The starting design was an antibody Fv set against a PIN domain-containing protein from Treponema.

Target: MKPYLSKRIGLSVISEMELLSFPEITASEEQRVRLLINDCTVLFLTENIKNKAVILRRTYKIKLPDAIIAATAIENNLQLVTADREFKQIAELDLIPIKPALS

Starting design: VH: EVKLVESGGGLGQPGGSLRLSCATSGFEDDDDPANWARQPPGKALEWLGFIDDGDYGVTTEYSASVKGRFTISRDNSQGILYLQMNTLRAEDSATYYCARQEINKGTYWGQGTSVTVSS VL: DVLMTQTPLSLPVSLGDQASISCRFSQSELYKNYNFPTEWYLQKSGQSPKLLIYKISNRDSGVPDRFSGSGSGTDFTLKISRVEAEDLGVYYCFQKFEGKYTFGGGTKLEIK

Predicted structure:
Amino acid sequence: MKPYLSKRIGLSVISEMELLSFPEITASEEQRVRLLINDCTVLFLTENIKNKAVILRRTYKIKLPDAIIAATAIENNLQLVTADREFKQIAELDLIPIKPALS
Amino acid sequence: EVKLVESGGGLGQPGGSLRLSCATSGFEDDDDPANWARQPPGKALEWLGFIDDGDYGVTTEYSASVKGRFTISRDNSQGILYLQMNTLRAEDSATYYCARQEINKGTYWGQGTSVTVSS
Amino acid sequence: DVLMTQTPLSLPVSLGDQASISCRFSQSELYKNYNFPTEWYLQKSGQSPKLLIYKISNRDSGVPDRFSGSGSGTDFTLKISRVEAEDLGVYYCFQKFEGKYTFGGGTKLEIK
Repeated sequence: MKPYLSKRIGLSVISEMELLSFPEITASEEQRVRLLINDCTVLFLTENIKNKAVILRRTYKIKLPDAIIAATAIENNLQLVTADREFKQIAELDLIPIKPALS
Repeated sequence: EVKLVESGGGLGQPGGSLRLSCATSGFEDDDDPANWARQPPGKALEWLGFIDDGDYGVTTEYSASVKGRFTISRDNSQGILYLQMNTLRAEDSATYYCARQEINKGTYWGQGTSVTVSS
Repeated sequence: DVLMTQTPLSLPVSLGDQASISCRFSQSELYKNYNFPTEWYLQKSGQSPKLLIYKISNRDSGVPDRFSGSGSGTDFTLKISRVEAEDLGVYYCFQKFEGKYTFGGGTKLEIK
């Protein structure tokens, strides 16, 4: 039995901002989101991530938040979990696409 | 198993038009990036353009050699890619290939269709 | 359009030789430490190009392990550790740079 496993769930600072800025979030929802974020490693915008995001934006016609999210995953050698189609064109990514619930 | 089959090639006249189709199957999604390329007889492969469906709309880009004359489109529900070739020139004579990119893998090309533009 | 230089243009070999093919685009300090996801293709006579390598070093399904890819920045290499007759043909590199894709000029691998 392994009581302690390393967490390898990274969260871009952009994704943290998106989760906490959801319109009409309640205090109890925010507390639960903060507990989930606390279980992640929040990955901040470094110089290397900035430079990669610039190159990604030049190569693919993507918006800057998406370029930062992609660059964060690439710099940290992480798979990116997303429902967004914009990331499918980015060959540098190791993508785990998810389907939205209900149409 | 992914499959791509081009059609619509043949004889064209300078200044005329041709429309190529590319039937695709076996891909997990219907909206992954797609490309067209060509190869004149005895020469290297030349990329022509791509189309990609994103959350902010359809994006296309073209090589300088065909921009303004060729248009790429797709019907995702049928898995068909199109290349509309207008204002044909003799230097457009080539075998034309379509391709689609598979998520987390590379780009897979079809078998080609031949276009000849009489001088 | 992006200029990409593939060398050599012709590579005569004997069966069993090691072969090495290079792709490089024009110098740029901006891209010095960036890993462009280069793809490699083999086109046999009368056939369409077939994917060998994607994302610099990953072999496509069914591609023998004698093929390997490497590189970073502006320099990328395809190696064949032991050439077999089925490996003969024209090799192309392919990548996206500043919004457009580009093929290398091709390398014909042939028996001397």

Numbering is sequential along each chain, and residues without a chain label belong to the target. Heavy-chain CDR-H1 and CDR-H2 faced Arg85 to Gln89, while CDR-H3 lay against Lys88 and the strand bearing Leu95. The light chain covered the helix around Ile55 and the loop at Glu92. All structures and outcomes were computed rather than measured, and real binding may differ. Each trial modified the best design so far, termed the parent.

Trial 1 made heavy-chain p.Asp52Arg in CDR-H2, where the aspartate had rested against Gln89. Predicted affinity turned out higher, and the swap was kept. The arginine retained that contact and formed a salt bridge with Glu86, so the charge reversal probably suited this acidic neighbour.

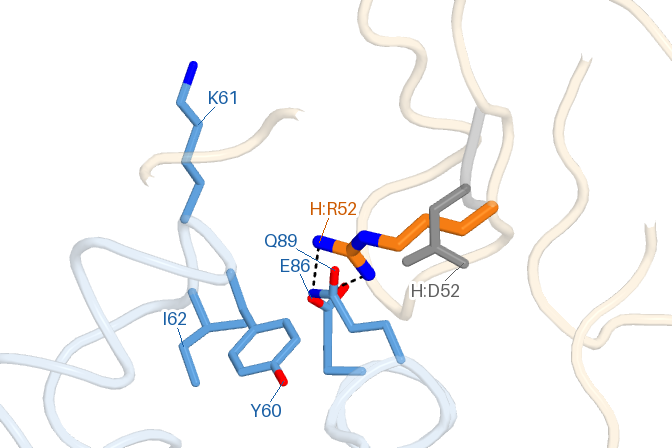
Heavy-chain p.Asp52Arg near Glu86 and Gln89, with the old side chain gray, the new one orange and target residues blue. Dashes in these pictures mark polar contacts in a single prediction; the text counts only contacts that most of the models share.

Trial 2 made heavy-chain p.Ile103Glu in CDR-H3, where the isoleucine had packed against Lys88 and Leu95. The change sharply decreased modelled affinity and was dropped. The glutamate left Lys88 and lay against Leu95 and Pro97, nonpolar surroundings that likely accommodated a charge poorly.

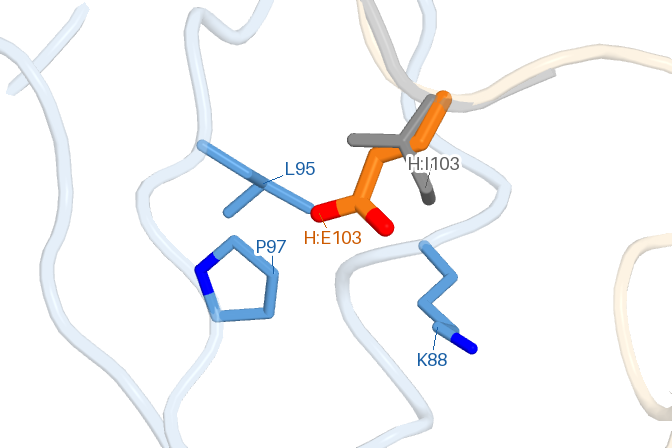
Heavy-chain p.Ile103Glu with Lys88, Leu95 and Pro97.

Trial 3 combined heavy-chain p.Gln101Arg + light-chain p.Gly99Arg, both in CDR3 loops. The glutamine had grazed Lys88, Gln89 and Ala91, and the glycine had shared a backbone hydrogen bond with Thr59. The complex was predicted to be more stable, and both swaps were carried forward. Heavy-chain Arg101 hydrogen-bonded to the Lys88 backbone and contacted Ala91, while light-chain Arg99 lay along Tyr60 and Lys61. Longer reach may have helped at either site.

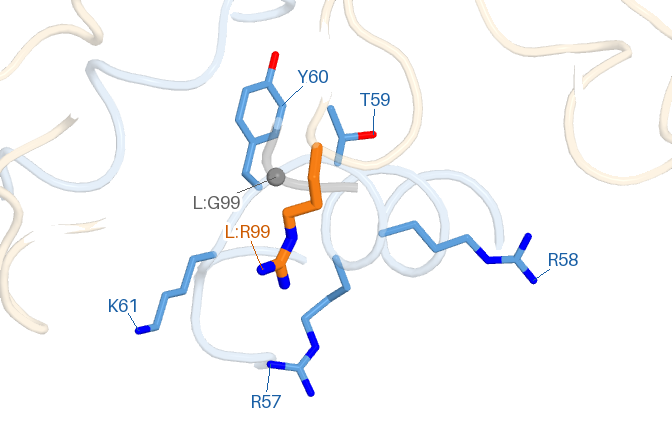
Light-chain p.Gly99Arg beside Thr59, Tyr60 and Lys61.

Trial 4 made heavy-chain p.Tyr56Arg + p.Lys105Arg. The CDR-H2 tyrosine had leaned on Lys63 and Glu86, whereas the CDR-H3 lysine had no stable contact. Computed affinity was essentially flat, and the parent stood. Heavy-chain Arg56 only skimmed Lys61, Lys63 and Glu86, and heavy-chain Arg105 remained unengaged.

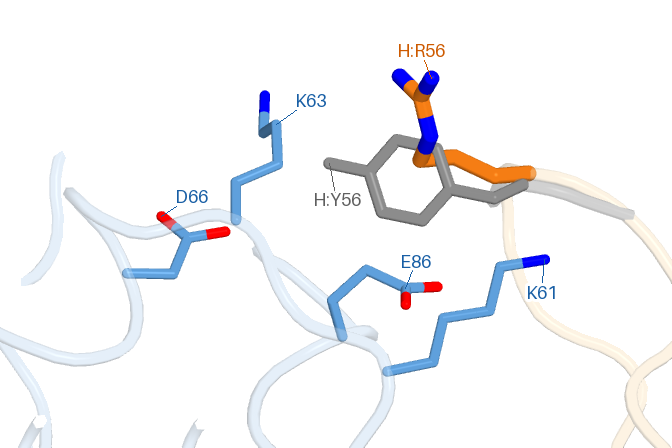
Heavy-chain p.Tyr56Arg near Lys61, Lys63 and Glu86.

Trial 5 made heavy-chain p.Asp32Trp + p.Asn104Tyr. The CDR-H1 aspartate had brushed Lys88, and the CDR-H3 asparagine had contacted Asp94 and Leu95, hydrogen-bonding to the latter's backbone. The binder showed a predicted loss in affinity and was set aside. The tryptophan covered Lys88 and Gln89, while the tyrosine kept the hydrogen bond but shifted its packing to Pro97. Light-chain Lys55 lost its bond to the Leu93 backbone, so the added bulk may have disturbed the fit.

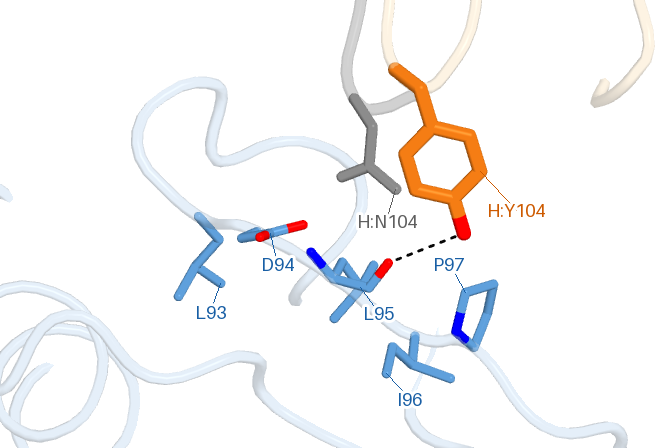
Heavy-chain p.Asn104Tyr alongside Asp94, Leu95 and Pro97.

Trial 6 made heavy-chain p.Tyr56Arg alone, replacing the ring that lay against Lys63 and Glu86. Predicted affinity was about the same, and the parent was retained. The arginine contacted Lys63 and hydrogen-bonded to the Lys61 backbone, apparently an even exchange.

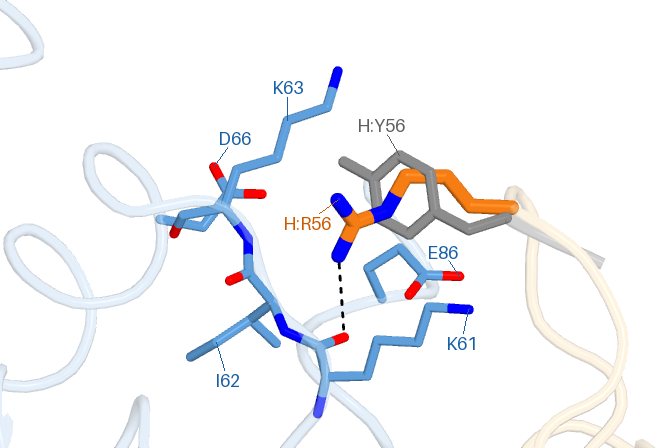
Heavy-chain p.Tyr56Arg with Lys61, Lys63 and Glu86.

Trial 7 made light-chain p.Arg99Lys, where the arginine had lain along Tyr60 and Lys61. The change did not appreciably alter modelled affinity and was not kept. The lysine contacted Thr59 and bonded to the backbone of Arg57, Arg58 and Tyr60. Either basic side chain seemed to suit this helix end, where backbone carbonyls are typically exposed.

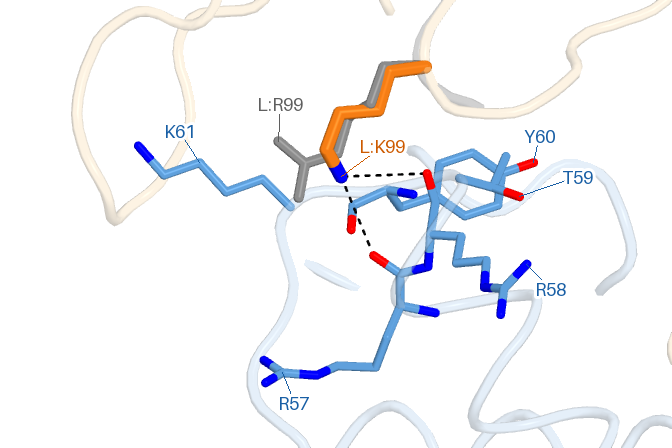
Light-chain p.Arg99Lys beside Arg57, Arg58, Thr59 and Tyr60.

Trial 8 combined heavy-chain p.Gly54Asn + light-chain p.Leu30Val. The CDR-H2 glycine had sat lightly by Arg85 and Glu86, and the CDR-L1 leucine had packed against Asn51 and Ile55. The predicted complex was less stable, and neither swap was retained. The asparagine hydrogen-bonded to Glu86, but heavy-chain Asp55 lost its backbone bond there, and the shorter valine scarcely reached Ile55 and Arg58. Either loss could have been responsible.

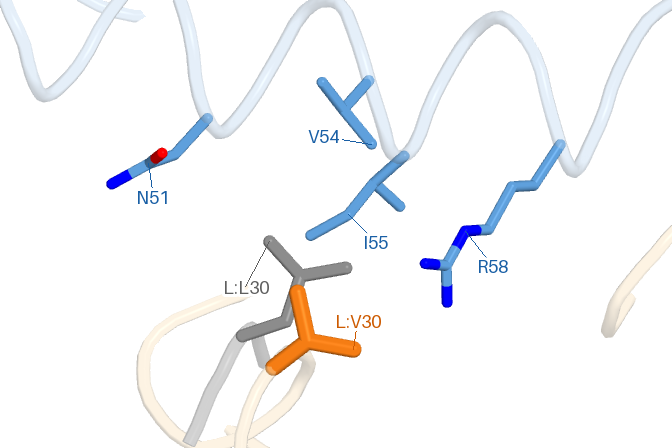
Light-chain p.Leu30Val near Asn51, Ile55 and Arg58.

Trial 9 combined heavy-chain p.Asn104His + light-chain p.Leu30Glu + p.Tyr34Phe. The asparagine had engaged Asp94 and Leu95, and the leucine Asn51 and Ile55. The CDR-L1 tyrosine had packed against Lys52, Ile55 and Glu92, hydrogen-bonding to Glu92. Computed affinity fell steeply, and the parent stood. The histidine held only Leu95, the glutamate traded its packing for a salt bridge with Arg58, and the phenylalanine contacted Ile55, Leu56 and Glu92 without the hydrogen bond. The missing hydroxyl was one plausible cause.

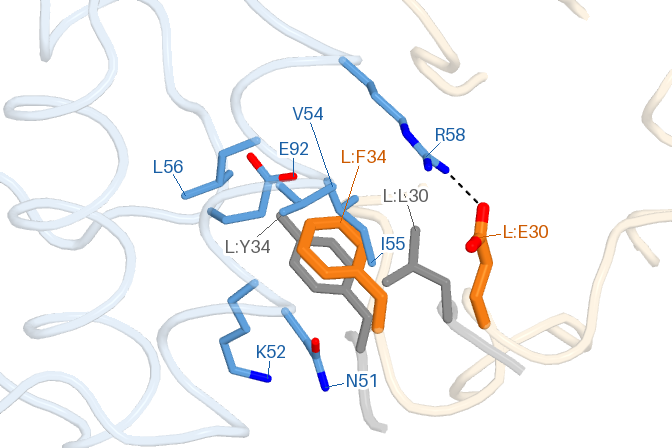
Light-chain p.Leu30Glu + p.Tyr34Phe with Ile55, Arg58 and Glu92.

Trial 10 combined heavy-chain p.Asp29Tyr + light-chain p.Tyr34Arg. The CDR-H1 aspartate had formed a salt bridge with Lys88, and the tyrosine had spanned Lys52, Ile55 and Glu92. The binder showed a large predicted loss in affinity and was discarded. Heavy-chain Tyr29 rested on Lys88 and Pro97, and light-chain Arg34 touched only Ile55. Both sites had given up a polar interaction, which probably contributed.

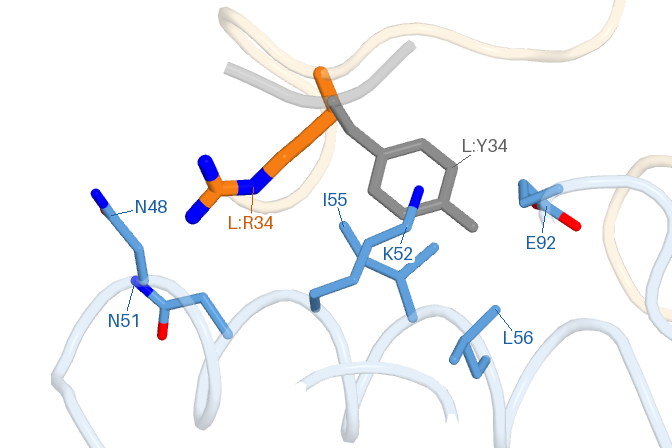
Light-chain p.Tyr34Arg near Lys52, Ile55 and Glu92.

Trial 11 made heavy-chain p.Asp53Gly + p.Gly54Ala in CDR-H2. The aspartate's backbone had hydrogen-bonded to Arg85, and the glycine had grazed Arg85 and Glu86. Predicted affinity turned out lower, so the parent remained. Neither new residue held a contact, and heavy-chain Asp31 and Arg52 lost their grip on Arg85. Moving the flexible glycine may have reshaped the loop.

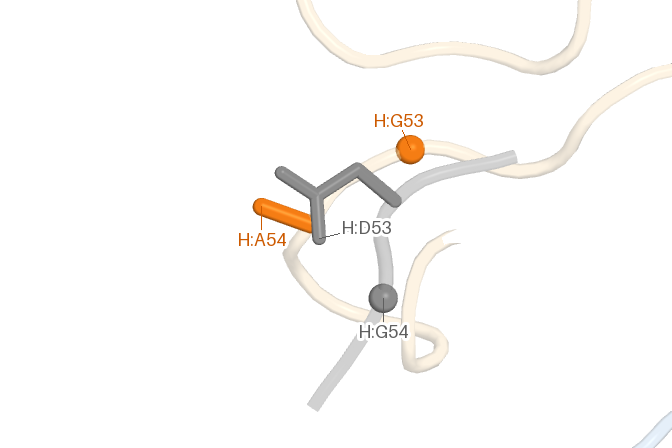
Heavy-chain p.Asp53Gly + p.Gly54Ala, with the old binder overlaid on the new pose and no target residue close enough to draw.

Trial 12 combined heavy-chain p.Ile103Phe + light-chain p.Tyr34Asn. The isoleucine had sat against Lys88 and Leu95, and the tyrosine against Lys52, Ile55 and Glu92. The changes greatly decreased modelled affinity and were dropped. The phenylalanine added Pro97 to the existing contacts, but heavy-chain Asn104 came away from Asp94 and Leu95, perhaps through crowding. Light-chain Asn34 bonded to Lys52 and touched Ile55, yet missed Glu92.

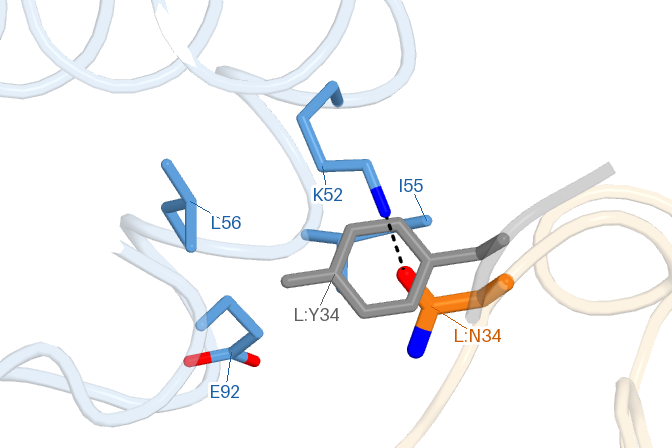
Light-chain p.Tyr34Asn with Lys52, Ile55 and Glu92.

Trial 13 made heavy-chain p.Asp55Gln + p.Ile103Lys. The CDR-H2 aspartate had formed a salt bridge with Arg85 despite lying near acidic Asp84 and Glu86, and the isoleucine had contacted Lys88 and Leu95. The predicted complex was much less stable, and the parent stood. The glutamine held only Glu86, and the lysine scarcely met Leu95 and Pro97. Losing the ion pair, the nonpolar packing or both likely explained this.

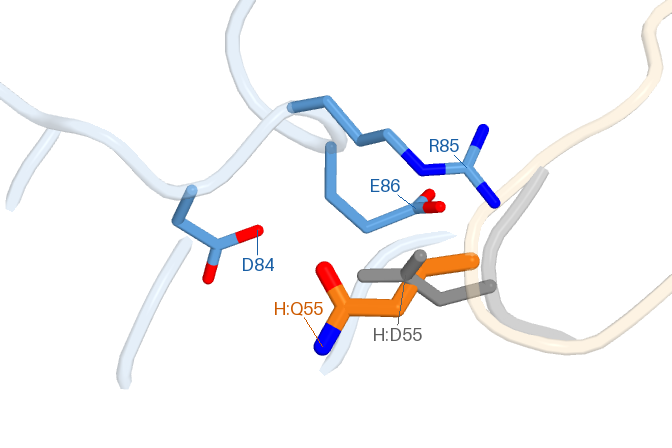
Heavy-chain p.Asp55Gln beside Asp84, Arg85 and Glu86.

Trial 14 combined heavy-chain p.Pro33Asn + p.Tyr56Arg + light-chain p.Lys96Pro. The CDR-H1 proline had no lasting contact in the parent, the tyrosine had leaned on Lys63 and Glu86, and the CDR-L3 lysine on Thr59 and Tyr60. Computed affinity rose, and all three swaps were carried forward. The asparagine brushed Gln89, the new proline kept the lysine's contacts, and heavy-chain Arg56 formed a salt bridge with Glu86, although close to Lys63. Light-chain Arg99 gained bonds to the Arg58 and Tyr60 backbone. Because the arginine swap alone had made little difference, the gain presumably required one or both companions.

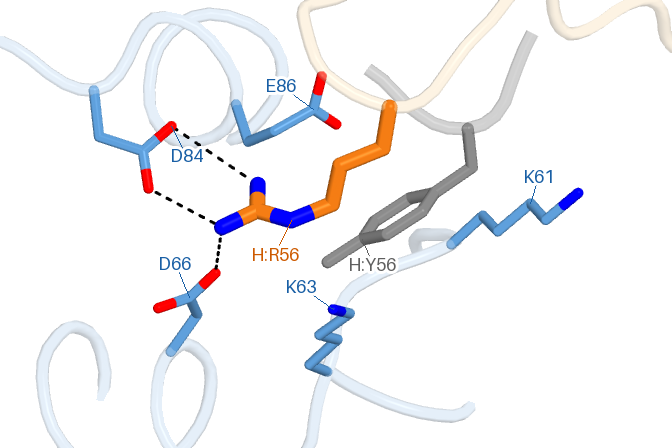
Heavy-chain p.Tyr56Arg with Lys63 and Glu86.

Trial 15 combined heavy-chain p.Asp31Gln + light-chain p.Phe97Ala. The CDR-H1 aspartate had formed salt bridges with Arg85 and Lys88, and the CDR-L3 phenylalanine had grazed Thr59. Predicted affinity was on a par with the parent, which was retained. The glutamine only skimmed Lys88, and the alanine stayed marginally in touch with Thr59. The contacts did not explain why losing the salt bridges cost so little.

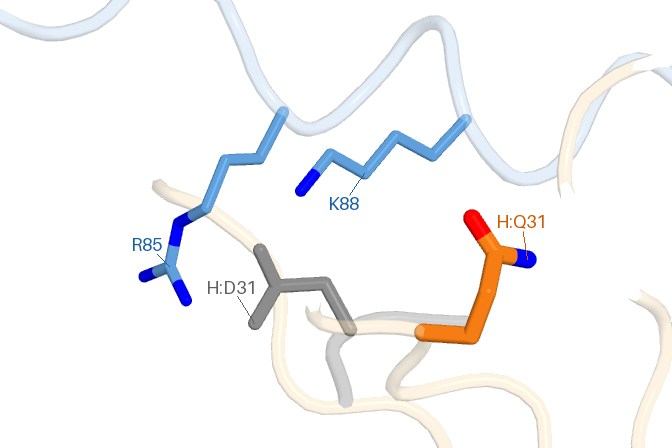
Heavy-chain p.Asp31Gln near Arg85 and Lys88.

The best design came from trial 14 and carried heavy-chain p.Pro33Asn + p.Asp52Arg + p.Tyr56Arg + p.Gln101Arg + light-chain p.Lys96Pro + p.Gly99Arg. Its predicted binding far exceeded that of the start, and its interface was modelled with confidence.

Final design: VH: EVKLVESGGGLGQPGGSLRLSCATSGFEDDDDNANWARQPPGKALEWLGFIRDGDRGVTTEYSASVKGRFTISRDNSQGILYLQMNTLRAEDSATYYCARREINKGTYWGQGTSVTVSS VL: DVLMTQTPLSLPVSLGDQASISCRFSQSELYKNYNFPTEWYLQKSGQSPKLLIYKISNRDSGVPDRFSGSGSGTDFTLKISRVEAEDLGVYYCFQPFERKYTFGGGTKLEIK

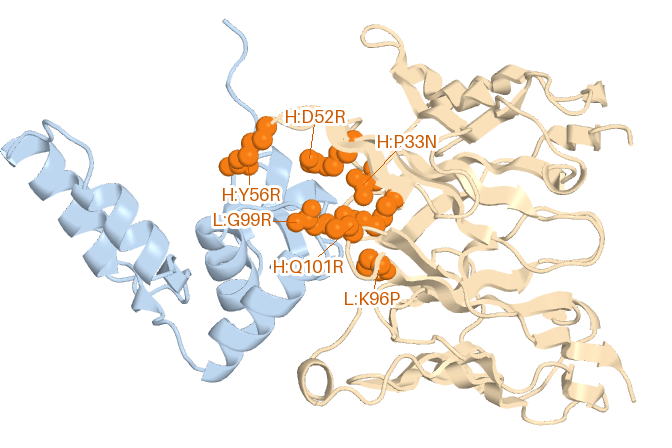
The final complex, with the target pale blue, the binder pale orange and side chains that differ from the start as orange spheres.

Overall, the predictions favored arginine at heavy-chain 52 facing Glu86, and a compact hydrophobic residue at heavy-chain 103 against Lys88 and Leu95. Evidence from combined swaps also supported arginine at heavy-chain 101 and a long basic residue at light-chain 99, both able to reach the target backbone. It favored retaining light-chain Tyr34, whose ring and hydroxyl linked Ile55 to Glu92, along with light-chain Leu30, heavy-chain Asn104, and heavy-chain Asp29 and Asp55 opposite Lys88 and Arg85. Heavy-chain 56 accepted tyrosine or arginine, and heavy-chain Asp31 appeared dispensable. The predictions argued against charge at heavy-chain 103 and, less directly, against aromatic bulk beside Leu95 or replacing heavy-chain Gly54.